Scientist: The target is an antibiotic biosynthesis monooxygenase from Sphingomonadaceae: MKIVIARAQVISDMREVFVGAAGACVAATRREPGCLAYDMYESLTEPGVFVAVEQWESEVAIDAHFLLPHTAAFLETAARCVTTPPLIEEYEASERRVR

The starting binder is a nanobody: EVQLQESGGGLVQAGGSLRLSCAASGRPLILYTMGWFRQAPGKEREFVAEISWFVGKTYYADSVKGRFTISRDNAKNTVYLQMNSLKPEDTAVYYCAAKNTYDDEWEYWGQGTQVTVSS

The two are predicted to dock like this:
């Protein structure tokens, strides 16, 4: 199982544009084969910092996600909303425990 | 893993133009900085141009500024190098490369395409 954490700093004037595109991307991504969980959050202490938290069955599912039209549409919009590339971290998860 | 394949090299007269292409597979290019390097016979490989894929920010070596343009096409998962006003000194094997934007080291390399500029 893969965990993805993607962090971006959104320009304040572009926040509504970013949030609209992100919501559409979340809805479409949750329907993808191999997507186990997908949502985006804004930092409580750093205005404009958004974090996507994602769970995927495999690296193949992640690679397929990045080639889909709804992902491309979101990334085109997001590129106009940020000044630096997002930080994207991938982790291999060996075990999940619910507490 | 990223796999890179260059194309578009060839023989061209001085003052001419060529466009190189670099197609990527395996991983999405959106996560990477893409670059072009070149190596002439008997010389060390040198930086030519780079593009930060996500934001489209570009940098060029001084020797090619104003003559070469790096660009990207998200739909084709491809990076281009438009080379104008070519000089014999531009003769080299051209390599496409990729790195994580926040890393200093270029991790993935293509096999290269030959560009020959005759006088």
């Amino acid at each position: 199982m893969k965990i993805v954490i993607a962090r971006a700093q959104v320009i304040s004037d572009m926040r509504e544009v970013f949030v609209g595109a992100a919501g559409a991307c979340v809805a479409a991504t949750r329907r993808e084969p191999g997507c186990l969980a997908y949502d985006m959050y804004e930092s409580l202490t750093e205005p404009g910092v958004f974090v996507a938290v994602e769970q995927w069955e495999s690296e193949v599912a992640i690679d397929a996600h990045f080639l889909l039209p709804h992902t491309a549409a979101f990334l085109e919009t997001a590129a106009r909303c940020v000044t630096t590339p997002p930080l994207i971290e991938e982790y291999e998860a060996s075990e999940r425990r619910v507490r | 893993e990223v796999q890179l394949q260059e194309s578009g090299g060839g023989l061209v007269q001085a003052g001419g133009s060529l466009r190189l292409s670099c197609a990527a597979s395996g991983r999405p290019l959106i996560l990477y900085t893409m670059g072009w390097f070149r190596q002439a016979p008997g010389k060390e490989r040198e930086f030519v141009a780079e593009i930060s894929w996500f934001v489209g920010k570009t940098y060029y070596a001084d020797s090619v500024k104003g003559r070469f343009t790096i660009s990207r096409d998200n739909a084709k998962n491809t990076v281009y190098l438009q080379m104008n006003s070519l000089k014999p000194e531009d003769t080299a094997v051209y390599y496409c490369a990729a790195k994580n934007t926040y890393d200093d080291e270029w991790e993935y390399w293509g096999q290269g395409t030959q560009v020959t500029v005759s006088s």

Where do they meet?

Colleague: At a largely hydrophobic patch with an acidic edge. Numbering sequentially along each chain, the binder's CDR1 faces the target's helical Phe66 and Leu75, strand residue Ile88, and acidic Glu59, Asp63 and Glu90. CDR2 covers helical Ala78 and Ala79 and the loop from Val82 to Pro86. CDR3 meets Pro85 and Leu87. All structures and outcomes here are computed, not measured.

Scientist: What happens with the binder's serine 52 to glutamate, in CDR2?

Colleague: That edit is predicted to be advantageous and gives a new running best. Serine only grazes the target's Pro85, whereas the longer glutamate rests against it, with no salt bridge involved.

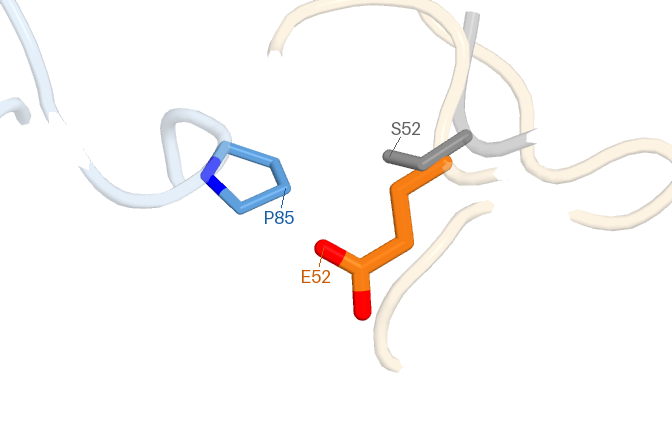
Serine 52 to glutamate beside Pro85, with the old side chain gray, the new one orange and target residues blue. These views use one predicted model apiece and draw its polar contacts as dashes; a bond that most other predictions lack is treated as absent in the text.

Scientist: And leucine 31 to alanine, in CDR1?

Colleague: The prediction is damaging. Leucine lies against the target's Phe66, while alanine touches Ile88 instead. The binder's Ile30 picks up both, but its Arg27 loses the salt bridge to Asp63, so the cost may extend along the loop.

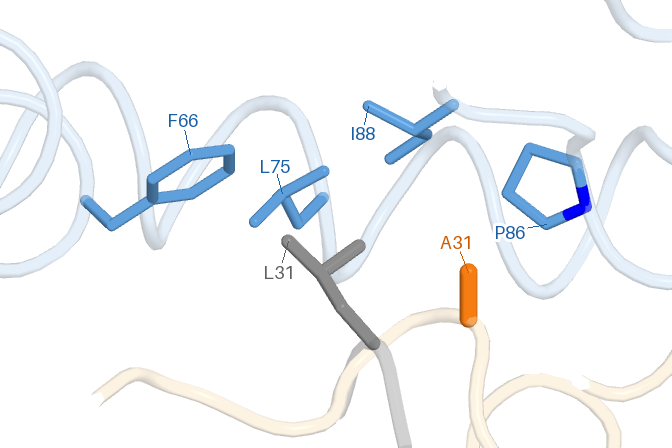
Leucine 31 to alanine, with target Phe66, Leu75, Pro86 and Ile88.

Scientist: What about phenylalanine 54 to tyrosine with valine 55 to isoleucine?

Colleague: Together they are predicted to be damaging. The original CDR2 pair covers the target's Ala78, Ala79 and Val82 through Pro86. The variant has no reliable placement, so contacts cannot apportion blame.

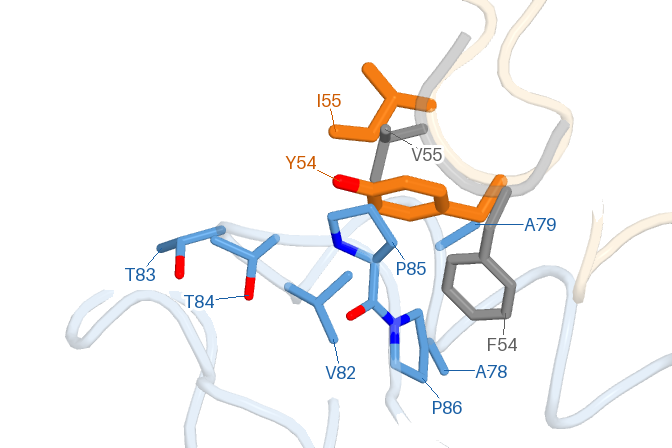
Phenylalanine 54 to tyrosine and valine 55 to isoleucine, with target Ala78, Ala79 and Val82 through Pro86.

Scientist: Suppose leucine 31 to alanine comes with valine 55 to glutamine?

Colleague: This pair is predicted to be advantageous, and both edits enter the running best. Valine lies along the target's Thr83 to Pro85; glutamine reaches farther, hydrogen bonding to the backbone of Ala79 and Val82. Ala31 again gives up Phe66, which the binder's Ile30 takes over. Since alanine alone is unfavorable, glutamine probably supplies the gain.

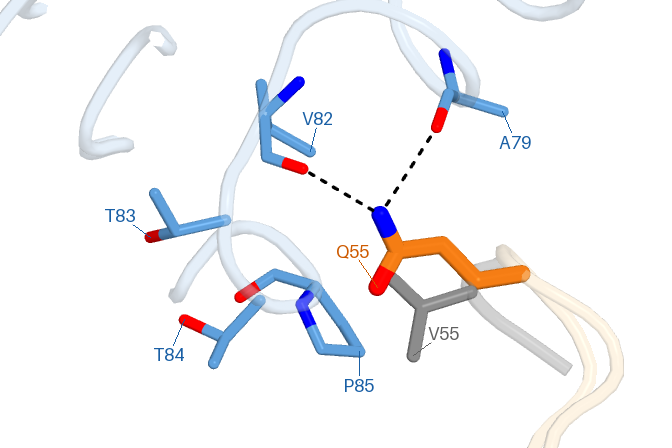
Valine 55 to glutamine, with target Ala79 and Val82 through Pro85.

Scientist: How does glutamate 52 to isoleucine fare?

Colleague: It is predicted to be damaging. Both side chains meet the target's Pro85, but the binder's Phe54 loses Leu75. Simply offering the proline a hydrophobic partner seems insufficient.

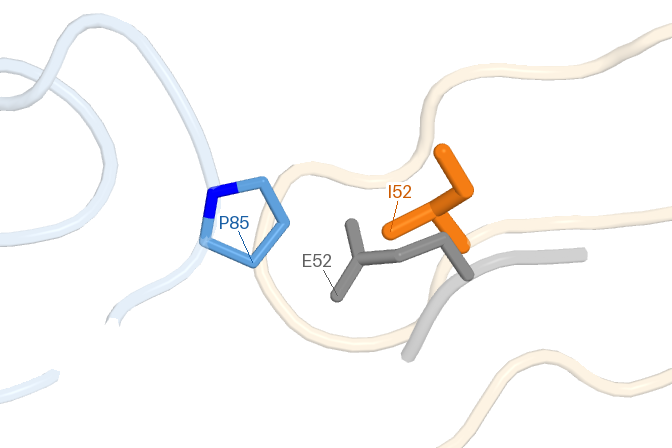
Glutamate 52 to isoleucine beside target Pro85.

Scientist: And arginine 27 to glutamine plus glutamate 52 to glutamine?

Colleague: Damaging, by prediction. Arginine forms salt bridges with the target's Glu59 and Glu90, while neutral Gln27 finds no lasting partner. Gln52 keeps the Pro85 contact. The lost charge pairing is a plausible cause, though neither edit is isolated.

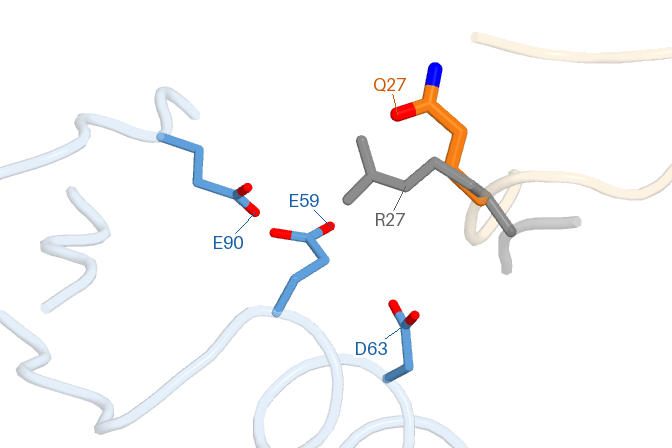
Arginine 27 to glutamine, with target Glu59, Asp63 and Glu90.

Scientist: What does phenylalanine 54 to valine do?

Colleague: It is predicted to be damaging. The ring spans the target's helix, at Leu75, Ala78 and Ala79, and the following loop. Valine touches only the loop, apparently too short to bridge them. The binder shifts, pulling its Ile30 off Phe66 and Leu75.

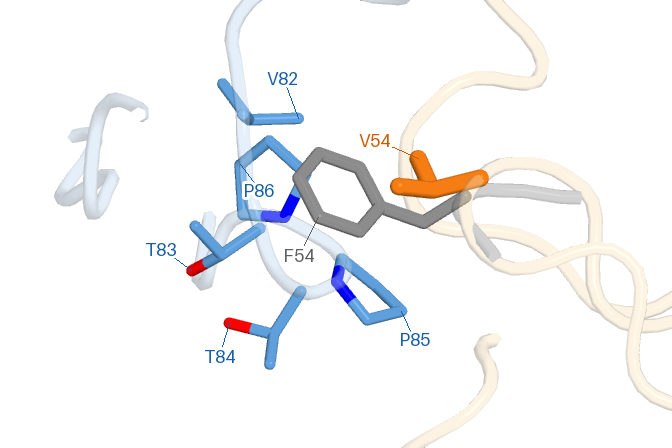
Phenylalanine 54 to valine, with the old binder overlaid on the new pose and target Val82 through Pro86.

Scientist: And phenylalanine 54 to tyrosine by itself?

Colleague: That is predicted to be severely damaging. Tyrosine hydrogen bonds to the target's backbone from Val82 to Thr84 but abandons the helix. The binder moves, and its Ile30 again loses Phe66 and Leu75. The hydroxyl may suit the hydrophobic seat poorly, and the new bonds evidently fail to compensate.

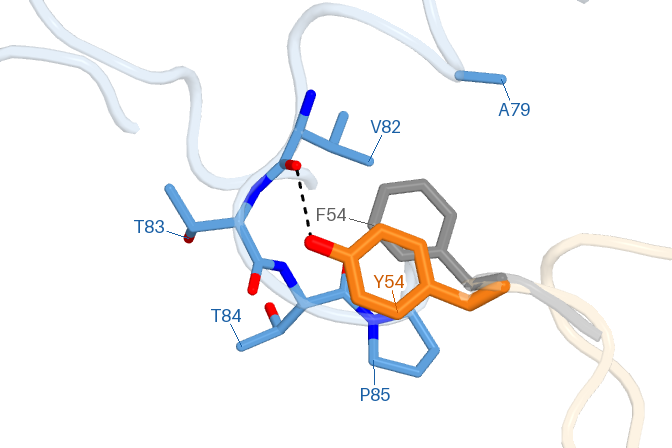
Phenylalanine 54 to tyrosine, with the old binder overlaid on the new pose and target Ala79 and Val82 through Pro85.

Scientist: What about isoleucine 30 to methionine, in CDR1?

Colleague: It is predicted to be tolerated, with essentially no change, so the running best keeps isoleucine. Flexible methionine retains the target's Phe66 and Leu75 and adds Ile88. Either hydrophobic shape seems adequate.

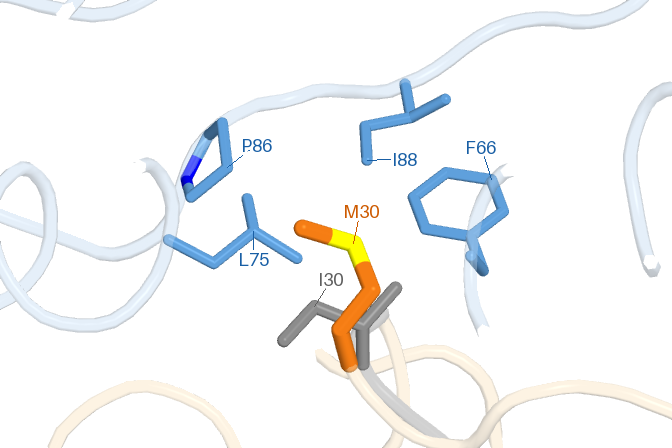
Isoleucine 30 to methionine, with target Phe66, Leu75, Pro86 and Ile88.

Scientist: And glutamate 52 to serine?

Colleague: This reversion is predicted to be strongly damaging. Serine lets go of the target's Pro85, the binder shifts, and its Ile30 and Phe54 both lose Leu75. Glutamate may help hold the whole binder in position.

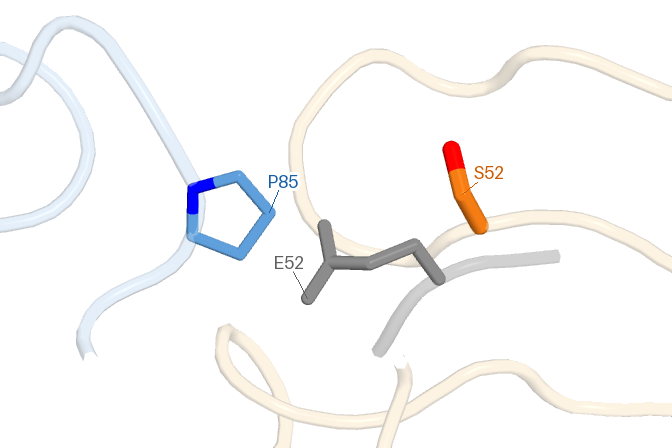
Glutamate 52 to serine beside target Pro85.

Scientist: How about glutamine 55 to leucine with asparagine 100 to glycine?

Colleague: The combination is predicted to be advantageous and becomes the running best. Leucine gives up glutamine's hydrogen bonds but keeps the target's Ala79 and Thr84, adding Thr83 and Pro85. Position 100, in CDR3, has no persistent target contact either way, though neighboring Thr101 regains Pro85. Broader packing or altered loop flexibility could help; the credit cannot be divided.

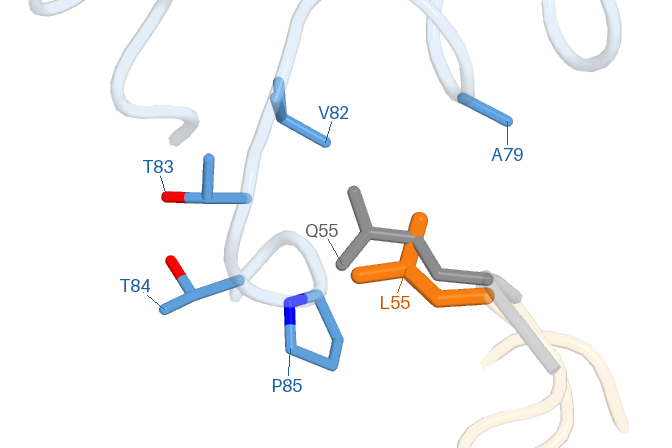
Glutamine 55 to leucine, with target Ala79 and Val82 through Pro85.

Scientist: What follows from alanine 31 to tryptophan with phenylalanine 54 to methionine?

Colleague: The variant is predicted to be very damaging. Tryptophan extends beyond the target's Ile88 to Phe66, Leu75 and Pro86, while methionine loses the ring's helix contacts. That loss echoes the other replacements at 54, but the bulky tryptophan could also contribute.

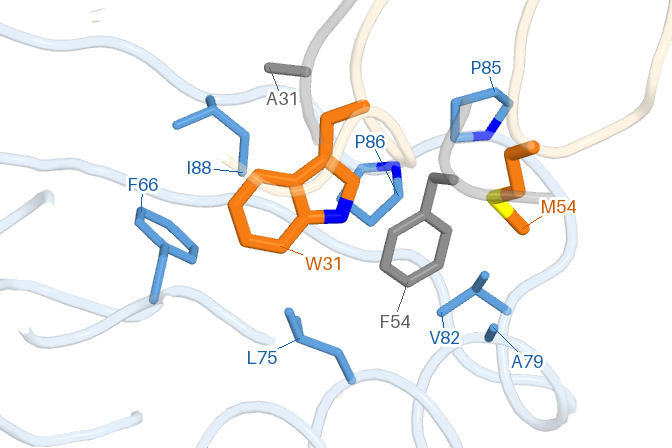
Alanine 31 to tryptophan and phenylalanine 54 to methionine, with target Phe66, Leu75, Ala79, Val82, Pro85, Pro86 and Ile88.

Scientist: And leucine 55 to valine?

Colleague: Markedly damaging, the predictions say. Valine keeps only the target's Pro85, losing Ala79, Thr83 and Thr84. Reach appears to matter here.

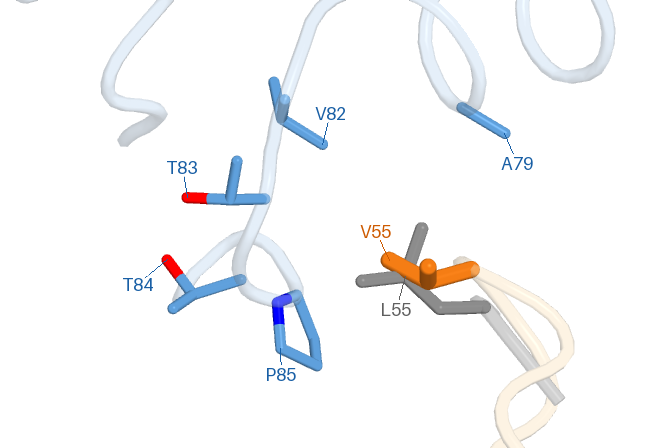
Leucine 55 to valine, with target Ala79 and Val82 through Pro85.

Scientist: What about threonine 101 to leucine, in CDR3?

Colleague: It is predicted to be severely damaging. Leucine still touches the target's Pro85, but the binder's Tyr102 stops packing there and its Ala31 loses Ile88. The larger side chain may displace its neighbors.

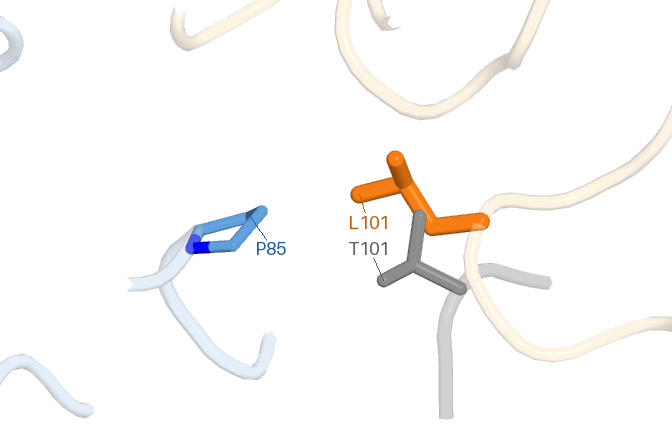
Threonine 101 to leucine beside target Pro85.

Scientist: And methionine 34 to leucine, in CDR1?

Colleague: This edit is predicted to be advantageous and joins the running best. Neither residue holds a contact with the target, so the interface does not explain it. An effect on the nanobody's internal packing is possible.

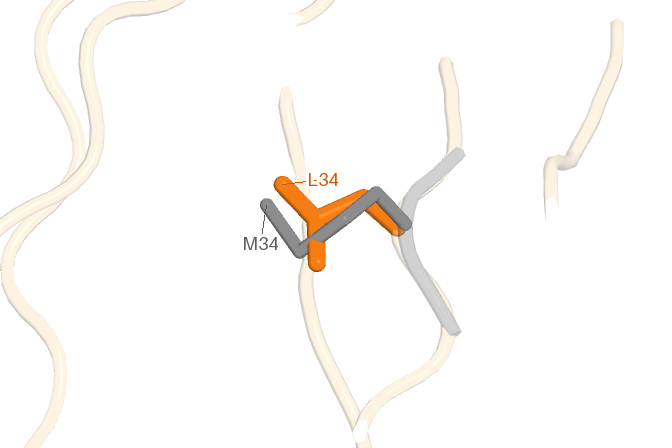
Methionine 34 to leucine, with no target residue near enough to draw.

Scientist: How does leucine 55 to isoleucine compare?

Colleague: The swap is predicted to be damaging. Isoleucine keeps the target's Thr83 to Pro85 but trades Ala79 for Val82, and the binder's Phe54 loses Pro85. Like valine, it branches next to the backbone and misses Ala79, suggesting that shape matters as well as size.

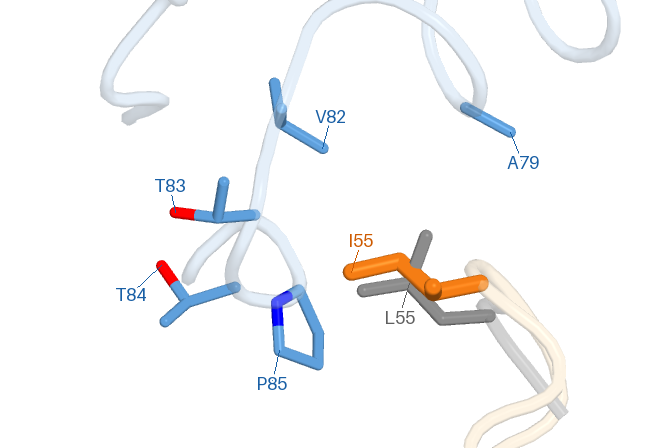
Leucine 55 to isoleucine, with target Ala79 and Val82 through Pro85.

Scientist: And arginine 27 to tyrosine?

Colleague: That is predicted to be heavily damaging. Arginine forms salt bridges with the target's Glu59, Asp63 and Glu90, whereas tyrosine merely brushes Glu59, Asp63 and Leu67. This single edit supports a need for positive charge at the acidic edge.

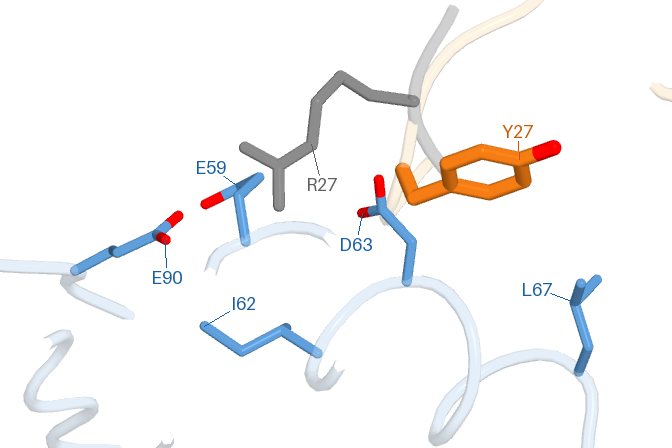
Arginine 27 to tyrosine, with target Glu59, Ile62, Asp63, Leu67 and Glu90.

Scientist: Which design is best overall?

Colleague: The one carrying Ala31, Leu34, Glu52, Leu55 and Gly100: EVQLQESGGGLVQAGGSLRLSCAASGRPLIAYTLGWFRQAPGKEREFVAEIEWFLGKTYYADSVKGRFTISRDNAKNTVYLQMNSLKPEDTAVYYCAAKGTYDDEWEYWGQGTQVTVSS

It is predicted to be far better than the start, with moderate confidence in the modelled interface.

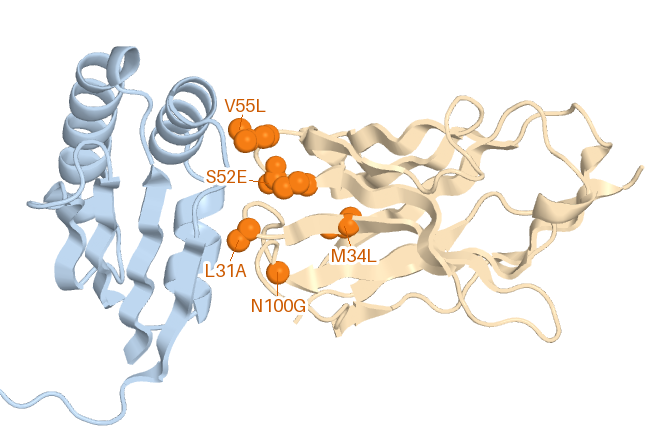
The final complex, with the target pale blue, the binder pale orange and side chains that differ from the start as orange spheres.

Scientist: So what does this target want from a binder?

Colleague: The predictions favor Arg27 against the target's acidic cluster, a hydrophobic isoleucine or methionine at 30 over Phe66 and Leu75, and Phe54 bridging helix and loop. Beside that ring, they favor Leu55, reaching from Ala79 to Pro85. Glu52 and compact Thr101 also meet the target's Pro85, while Tyr102, never varied, hydrogen bonds to its backbone and lies against Leu87. Away from the interface, Leu34 is favored; Ala31 and Gly100 are retained without evidence that either helps alone.

The predictions disfavor losing the charge at 27, shrinking the ring at 54 or adding a hydroxyl to it, serine or isoleucine at 52, valine or isoleucine at 55, and leucine at 101. New contacts appear to be worth little when they come at the cost of the hold on the target's helices.